Client: The target is a globin domain-containing protein from Hymenoptera: MGSSVSLFWGSANDNVLDPATGLTGRQKKLVQNMWAVVRKEPIPNGVAIMLAYFKKYPEYQKVFTHFKDVPLEELSANKKFQAHCLNIVTALNNVIDSINDPALLEANLVAIGERHHRRGQTKEQFLHLKEVIAEVLRQKLGAKFTAETAEAWNKTIDAAYTGIFQPFST

The starting antibody Fv, numbered sequentially along each chain, is: VH: EVQLVESGGGLVQPGGSLRLSCAASGFKISYYPMHWVRQAPGKGLEWVASIDPKEGSTSYADSVKGRFTISADTSKNTAYLQMNSLRAEDTAVYYCARDLILIKPYQFVYWGQGTLVTVSS VL: DIQMTQSPSSLSASVGDRVTITCRASQSIGDNLAWYQQKPGKAPKLLIYSANYLWSGVPSRFSGSRSGTDFTLTISSLQPEDFATYYCQQGYSSSNIRITFGQGTKVEIK

Computed backbone of the complex, before any changes:
């Protein structure tokens, strides 16, 4: 929760970096506005991300026992896969919705990290996912995914990974 | 839901020893730097010690260096302050505090209620 | 060590007054400054982090600012619950963590 000035105009410091995230108020607005478009279609966009992920890193599909043997061309219709893709978009929603509340953001990020660490997922898998998400956003949004928005997005994911990786070994 | 509860304060003679505990709930202390800050009666706040369990590093104020030891037991989710060779000027309320991991400068977000240490003959 | 010189040590004010408290660092600390409020018998509460960011749940009448090594906490319209002692704190370190507080400013009812 921010100040009443922050709620009206976003961050009170539109041109000053928030040290918790490394983002200016303007950059937070860019990310929130871009993500508002993407989150309107959570299953199609989540599916696009995870299909691109498995296409680029086929070994990562084998980690998911419920659909490890499903051909890529059949995954989009698979309901267990769709449910997983929705969970990914929901996790991103939670991160972006809490971007102005560092205490809430930290709690969300650590919870995500604990769940994934327990399942044996690695930092490398997350870093590869960051690349894939940015590529899919560029393809989906075209000219609307400006260099400025892409920079703000990458900083958001970097900040998120700081918290997500806390339960992981150093 | 983050909570810090200090215990172990009391009356002790000069030269004595005491161990303070800071029981944490709502988070794992292995993820966060932990700090001790004290306040003498009617006086301001004074930082005492810090521990970063991920890096294993500790830091102490000059006034306590060599006499106090900060530590953490992750299995009990508890931080400690071992205080040896106590002096009258160590009389204070001792607070434990926690940072956020997202804020690099040490900004003490969560504080316990404090525990009183009185060093008097 | 970095000294934090806080002024005034105390002040008297009425509800509705604009209150300004200053803190000066003995060397550059960038934005690495926090402001705390403490009421008698209670632990301090974080108000402002990184010089000018309001912590979660802190009323908008509180604000922080920086000019070089001079930092200011402002309460735009003092409320009855704002009568307390206020501390600044730096946590900057280039090689060793050396955390210091200002000596405090007691805000009293006039």
């Amino acid at each position: 929760m921010g100040s009443s000035v922050s709620l009206f105009w976003g961050s009170a410091n539109d041109n000053v970096l928030d040290p918790a995230t490394g983002l200016t108020g303007r950059q937070k607005k860019l990310v929130q506005n871009m993500w508002a478009v993407v989150r309107k279609e959570p299953i199609p966009n989540g599916v696009a991300i995870m299909l691109a992920y498995f296409k680029k890193y086929p070994e990562y599909q084998k980690v998911f026992t419920h659909f490890k043997d499903v051909p890529l061309e059949e995954l989009s219709a698979n309901k267990k896969f769709q449910a997983h893709c929705l969970n990914i978009v929901t996790a991103l929603n939670n991160v972006i919705d809490s971007i102005n509340d560092p205490a809430l953001l930290e709690a969300n990020l650590v919870a995500i990290g604990e769940r994934h660490h327990r399942r044996g997922q690695t930092k490398e898998q997350f870093l590869h996912l960051k690349e894939v998400i940015a590529e899919v956003l560029r393809q989906k949004l075209g000219a609307k995914f400006t260099a400025e928005t892409a920079e703000a997005w990458n900083k958001t994911i970097d900040a998120a990974y700081t918290g997500i990786f806390q339960p992981f070994s150093t | 839901e983050v909570q810090l509860v200090e215990s172990g304060g009391g009356l002790v003679q000069p030269g004595g020893s005491l161990r303070l505990s800071c029981a944490a709930s709502g988070f794992k202390i292995s993820y966060y730097p932990m700090h001790w800050v004290r306040q003498a009666p009617g006086k301001g706040l004074e930082w005492v010690a810090s521990i970063d369990p991920k890096e294993g590093s500790t830091s102490y104020a000059d006034s306590v260096k060599g006499r106090f030891t900060i530590s953490a037991d992750t299995s009990k989710n508890t931080a400690y302050l071992q205080m040896n060779s106590l002096r009258a000027e160590d009389t204070a309320v001792y607070y434990c505090a926690r940072d956020l991991i997202l804020i690099k400068p040490y900004q003490f977000v969560y504080w316990g209620q404090g525990t009183l240490v009185t060093v008097s003959s | 060590d970095i000294q934090m010189t806080q002024s005034p040590s105390s002040l008297s004010a009425s509800v509705g007054d604009r209150v300004t408290i200053t803190c000066r660092a003995s060397q550059s600390i960038g934005d690495n400054l926090a402001w705390y409020q403490q009421k008698p018998g209670k632990a301090p509460k974080l108000l402002i982090y990184s010089a000018n960011y309001l912590w979660s749940g802190v009323p908008s009448r509180f604000s922080g600012s920086r000019s070089g090594t001079d930092f200011t906490l402002t309460i735009s319209s003092l409320q009855p619950e704002d009568f307390a002692t206020y501390y600044c704190q730096q946590g900057y370190s280039s090689s060793n963590i050396r955390i210091t507080f200002g000596q405090g400013t007691k805000v009293e009812i006039k």

Consultant: The structures and outcomes here are model predictions, plausible but unverified by measurement.

Client: What does round one do, with heavy Tyr32→Ile/Ile101→Tyr/Tyr110→Leu and light Ser56→Asp?

Consultant: It is expected to hurt badly. In the starting design, our template, heavy Tyr32 hydrogen-bonds to target Glu106, and heavy Ile101 rests against target Glu106 and Gln166. The other two residues only graze the target. The variant has no reliable placement, and no single mutation can be blamed.

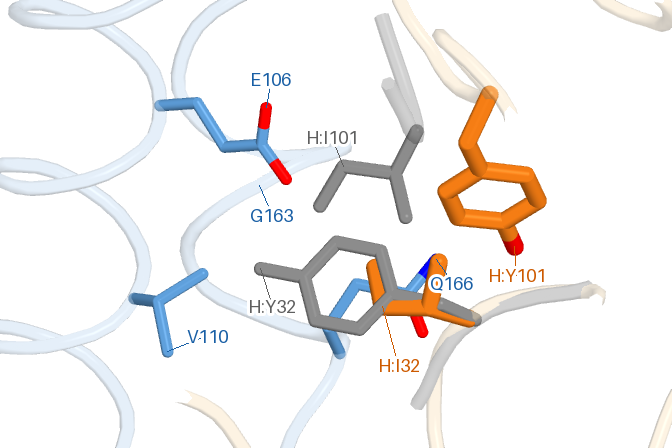
Heavy Ile101→Tyr/Tyr32→Ile overlaid on the template pose near target Glu106 and Gln166, with old side chains gray, new ones orange and target residues blue. Here and below, any dashes link polar atoms that lie close in one sampled model; some don't hold up in repeat predictions, and the text doesn't count them.

Client: And heavy Tyr32→Phe alone?

Consultant: It ranks far worse, with no dependable pose. Phenylalanine keeps the ring but lacks the hydroxyl that bonds to target Glu106, suggesting that this polar tip matters.

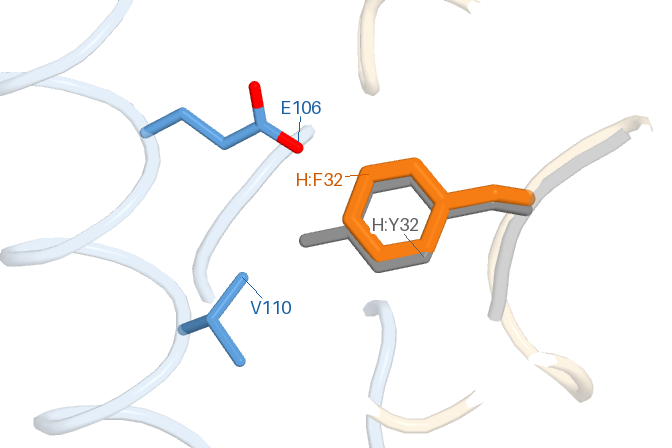
Heavy Tyr32→Phe on the template pose, beside target Glu106 and Val110.

Client: What about heavy Ile101→Gln/Leu102→Met with light Tyr49→Glu/Ser56→Trp?

Consultant: Predicted binding is sharply reduced, and the docking is uncertain. Heavy Leu102 normally nestles among target Ala20, Leu105, Glu106, Leu109 and Thr162, a largely nonpolar patch. Light Tyr49 hydrogen-bonds to target Asp18, which might repel a glutamate.

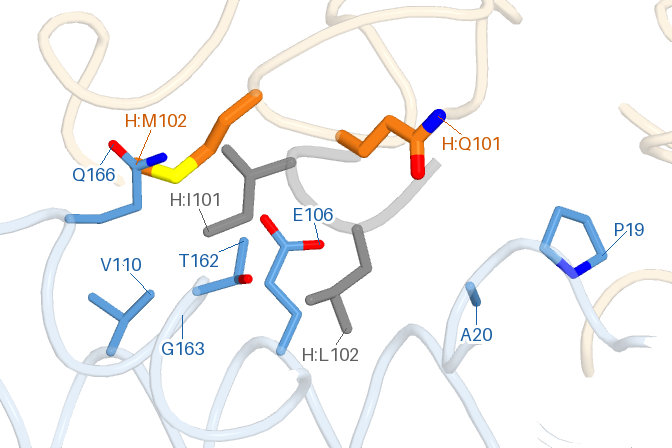
Heavy Leu102→Met/Ile101→Gln on the template pose, near target Ala20, Glu106 and Thr162.

Client: How does heavy Tyr31→Arg/Tyr32→Asp/Leu102→Ile with light Asn52→Tyr fare?

Consultant: It is far inferior by the score, and no trustworthy complex emerges. In the template, heavy Tyr31 covers target Val110 and Pro167 and hydrogen-bonds to Glu114, while light Asn52 bonds to target Asn13. Besides replacing these, the variant may put heavy Asp32 against the like charge of target Glu106.

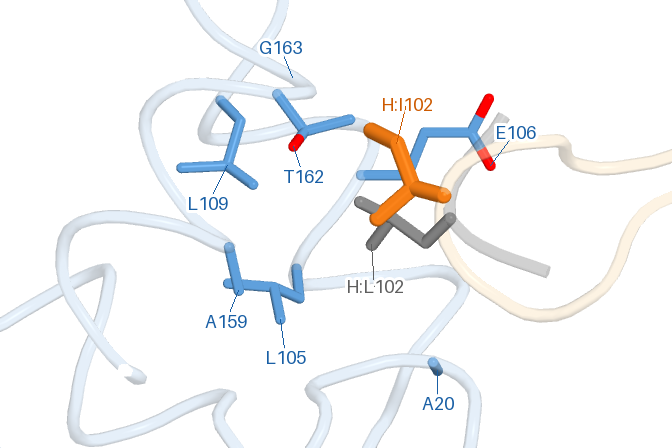
Heavy Leu102→Ile on the template pose, among target Ala20, Leu105 and Leu109.

Client: Round five is heavy Lys54→Tyr. What happens?

Consultant: It is computed to be strongly unfavorable. The lysine hydrogen-bonds to the backbone of target Gln166. A rigid ring may not reproduce that flexible reach, though the new pose is too uncertain to tell.

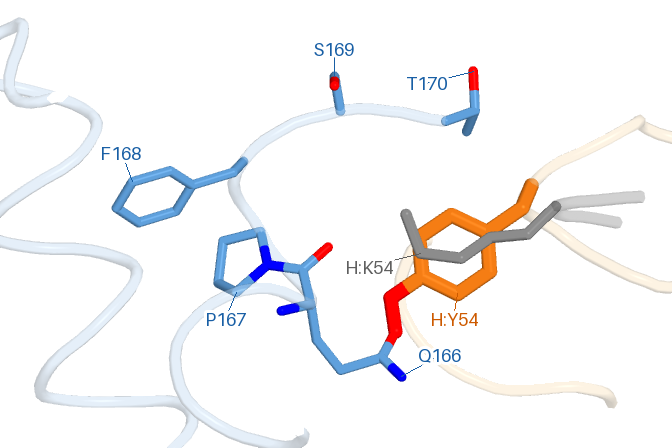
Heavy Lys54→Tyr beside target Gln166, Pro167 and Ser169.

Client: And heavy Lys54→Leu with light Ser50→Arg/Tyr53→Glu/Trp55→Tyr?

Consultant: That ranks much worse, without a settled pose. Light Ser50 and Tyr53 originally lie against the target loop around Pro19, and light Trp55 covers target Pro102 and Ala103. Losing the lysine's bond or placing glutamate near target Asp18 could each contribute.

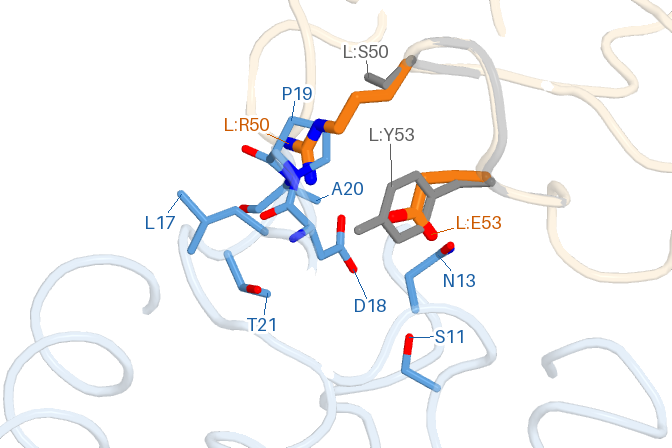
Light Tyr53→Glu/Ser50→Arg on the template pose, by target Asp18 and Pro19.

Client: What comes of heavy Thr58→Ile/Leu100→His/Tyr106→Asn with light Tyr53→Asn?

Consultant: Predicted binding is improved, and this becomes the template. Heavy His100 keeps leucine's packing against target Pro102 and Glu106 and adds a hydrogen bond to the Pro102 backbone. Light Asn53 gives up tyrosine's backbone bonds to target Val16 and Asp18, while heavy positions 58 and 106 have no lasting contact. The histidine is a plausible cause, but is not isolated.

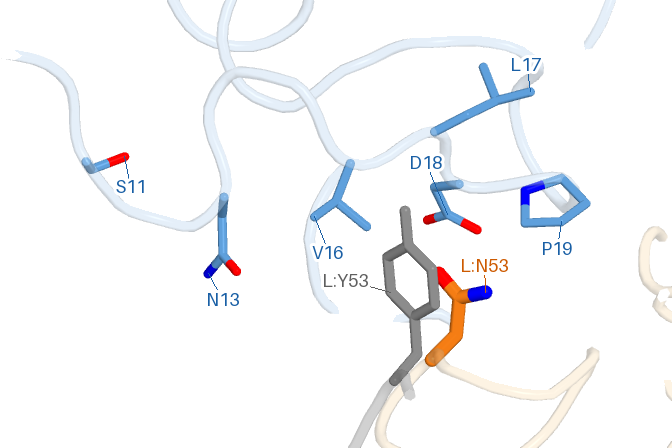
Light Tyr53→Asn beside target Asn13, Val16, Asp18 and Pro19.

Client: How about heavy Tyr31→Phe/Tyr32→Glu?

Consultant: The pair is expected to hurt greatly, and the pose becomes unreliable. It removes the hydroxyls that bond to target Glu114 and Glu106, and probably brings acid against acid.

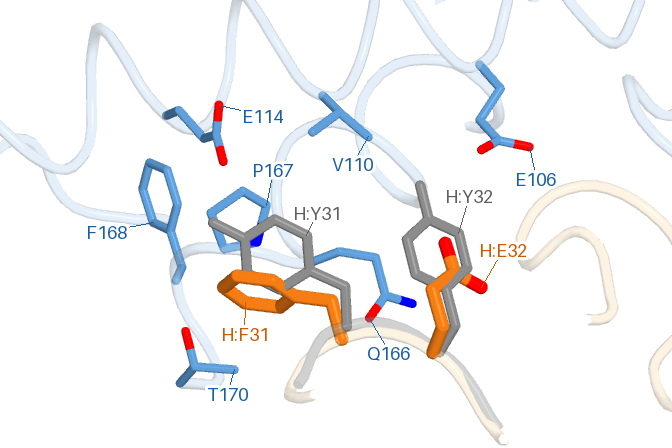
Heavy Tyr31→Phe/Tyr32→Glu on the template pose, near target Glu106 and Glu114.

Client: And light Trp55→Leu?

Consultant: It is far inferior by the score, with no convincing placement. Tryptophan spreads over target Pro102 and Ala103. Leucine is also nonpolar, so the ring's broad, flat face is probably what counts.

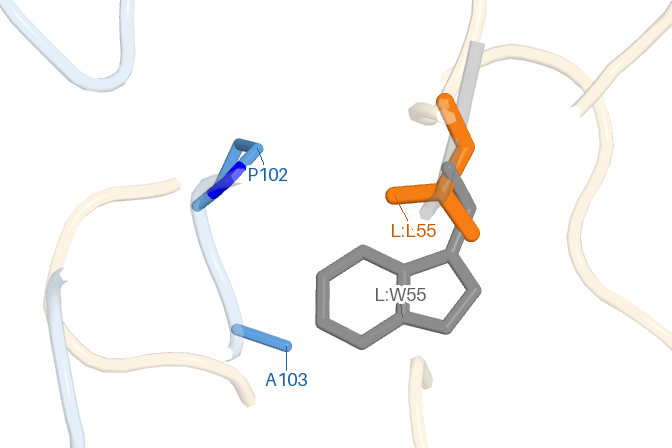
Light Trp55→Leu next to target Pro102 and Ala103.

Client: Round ten combines heavy Tyr32→His/Ile101→Val/Pro105→Thr and light Ser95→Gly. The result?

Consultant: It ranks worse. Heavy His32 only brushes target Glu106, losing tyrosine's bond, while heavy Val101 still lies against that glutamate and bonds to it through its own backbone. Heavy Lys28 and Tyr31 lose their polar links to target Glu114, so that loop's grip seems to loosen. The other two mutations make no persistent contact.

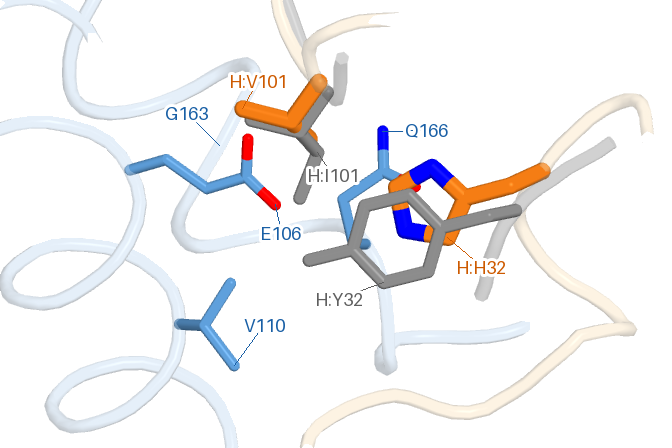
Heavy Ile101→Val/Tyr32→His near target Glu106, Val110 and Gln166.

Client: What does light Ser56→Ala do?

Consultant: Predicted binding is greatly reduced. In this template, the serine hydrogen-bonds to target Asp101 and the Ala103 backbone. Alanine makes neither bond, which points to the missing hydroxyl. Heavy Lys54 also loses its bond to target Gln166.

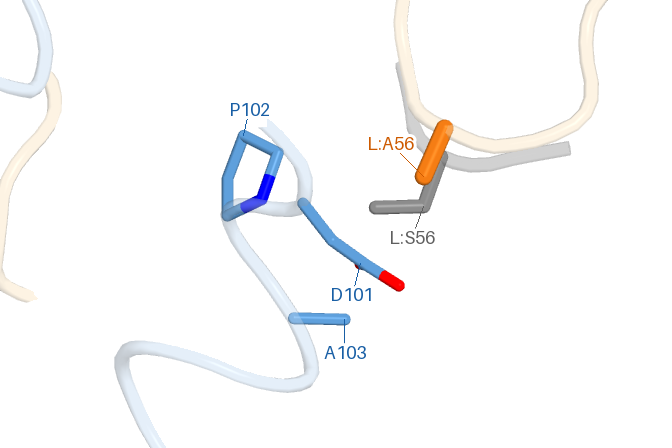
Light Ser56→Ala beside target Asp101, Pro102 and Ala103.

Client: And heavy Tyr32→Phe/Lys54→Tyr with light Asn53→Asp/Ser56→Thr?

Consultant: This is computed to be highly unfavorable, and the docking is doubtful. Both heavy mutations, which replace partners of target Glu106 and Gln166, already rank far worse alone, so we learn little about the light pair.

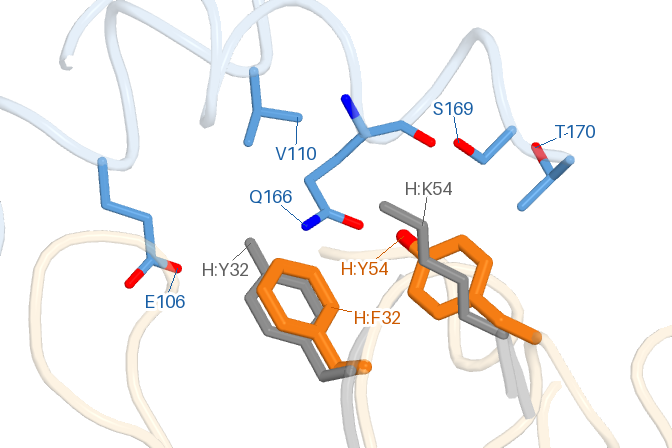
Heavy Lys54→Tyr/Tyr32→Phe on the template pose, near target Glu106 and Gln166.

Client: What about heavy Lys28→Thr?

Consultant: It is expected to help, and the template takes it on. Lysine's salt bridge with target Glu114 gives way to a faint touch from threonine. The contacts don't explain the gain, but that bridge appears dispensable.

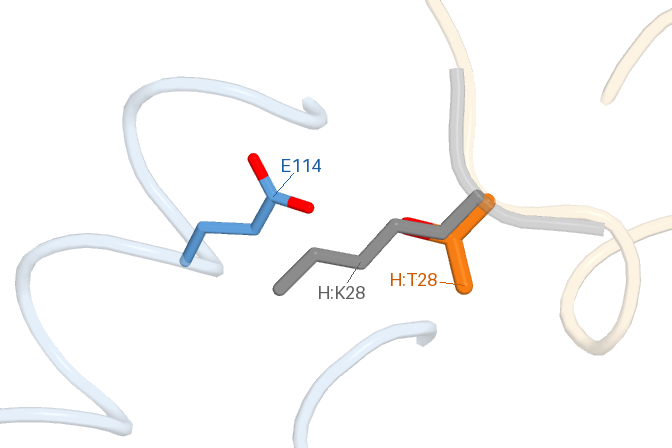
Heavy Lys28→Thr beside target Glu114.

Client: How does heavy Asp99→Gly/Ile101→Val do?

Consultant: It is superior by the score, and both mutations carry forward. Heavy Val101 retains the backbone bond to target Glu106 and trades contact with Gly163 for Val110, although heavy Tyr31 loses its bond to target Glu114. Heavy position 99 skims target Glu106 either way, so removing its acid may ease repulsion. Valine also appears in the poorer round ten, and neither mutation earns sole credit.

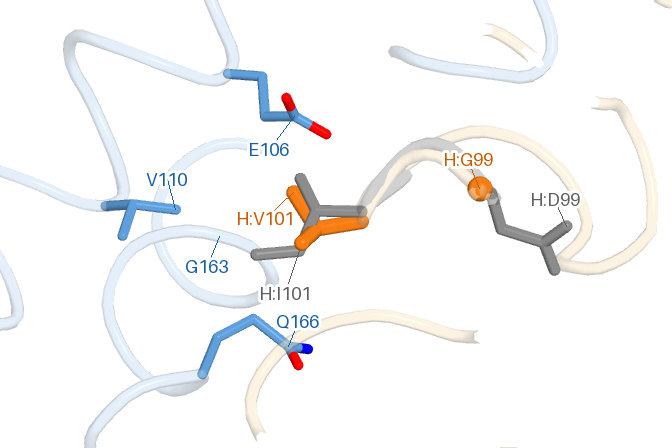
Heavy Ile101→Val/Asp99→Gly near target Glu106, Val110 and Gly163.

Client: And heavy His100→Leu/Val101→Ile?

Consultant: It ranks far worse. The antibody shifts, both positions lose their hold around target Pro102 and Glu106, and light Ser56 loses its bond to target Asp101. The starting design accommodates these same residues, so their effect seems to depend on the surrounding mutations.

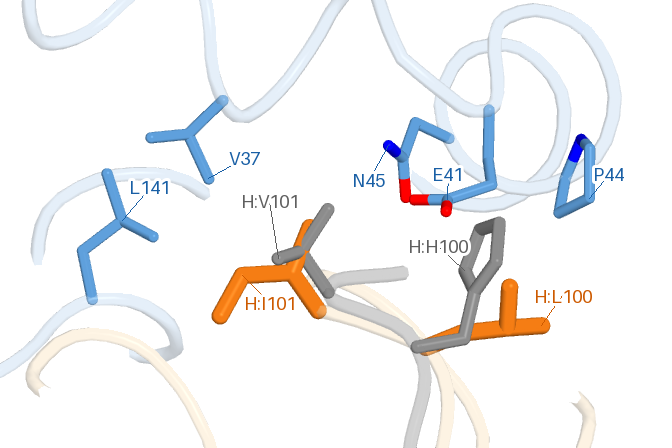
Heavy Val101→Ile/His100→Leu with the old binder overlaid on the new pose, near target Val37, Glu41 and Pro44.

Client: What about heavy Glu55→Asp/Gly99→Glu/Lys104→Arg with light Asn53→Leu?

Consultant: Predicted binding is much reduced, so the template stays. Light Leu53 settles against target Asp18, which asparagine only grazes, but heavy Thr28 and Tyr31 lose contacts with target Glu114, and heavy Val101 leaves target Val110. Heavy positions 55 and 104 remain out of steady contact. Restoring an acid near target Glu106 may be the cost, consistent with round fourteen.

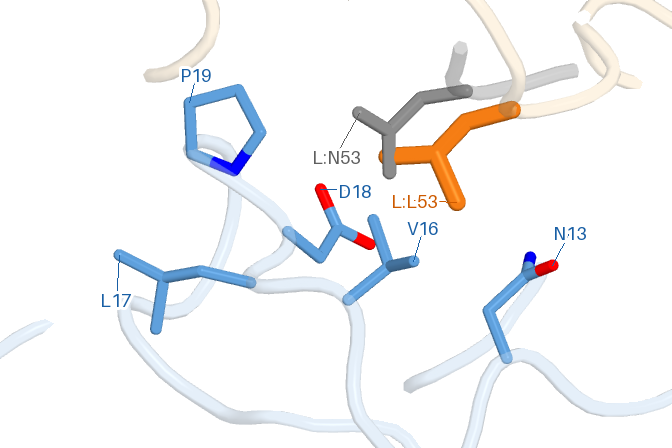
Light Asn53→Leu beside target Leu17, Asp18 and Pro19.

Client: Which design is best overall?

Consultant: The round fourteen template, with heavy Lys28→Thr/Thr58→Ile/Asp99→Gly/Leu100→His/Ile101→Val/Tyr106→Asn and light Tyr53→Asn. It ranks far better than the start and has a confidently modelled interface: VH: EVQLVESGGGLVQPGGSLRLSCAASGFTISYYPMHWVRQAPGKGLEWVASIDPKEGSISYADSVKGRFTISADTSKNTAYLQMNSLRAEDTAVYYCARGHVLIKPNQFVYWGQGTLVTVSS VL: DIQMTQSPSSLSASVGDRVTITCRASQSIGDNLAWYQQKPGKAPKLLIYSANNLWSGVPSRFSGSRSGTDFTLTISSLQPEDFATYYCQQGYSSSNIRITFGQGTKVEIK

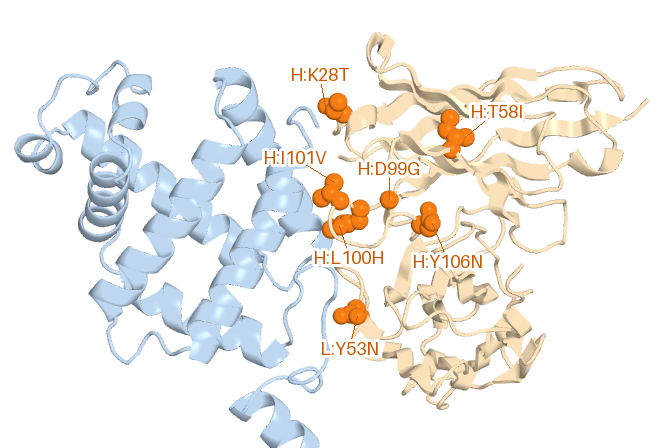
The whole final complex, with the target pale blue, the binder pale orange and changed side chains as orange spheres.

Client: So what does this target want?

Consultant: The predictions favor surrounding target Glu106 with heavy Arg98 for a salt bridge, Val101 for packing and a backbone bond, and His100, which also bonds to the target Pro102 backbone. Heavy Tyr32 is preferred there too, although it finally shows only packing.

They favor nonpolar heavy Leu102 and Ile103 near target Ala20, aromatic heavy Tyr31 over target Val110 and Pro167, and flexible heavy Lys54 by target Gln166. At target Glu114, small polar heavy Thr28 suffices, forming a hydrogen bond in the final model.

On the light chain, they favor Trp55's broad ring over target Pro102 and Ala103, and the hydroxyls of Ser56 and Tyr49 facing target Asp101 and Asp18.

Avoid removing the hydroxyl at heavy 32 or light 56, shrinking light Trp55, or putting tyrosine at heavy 54. Acids near target Glu106 or Asp18 also look unfavorable, though that evidence comes only from combined mutations.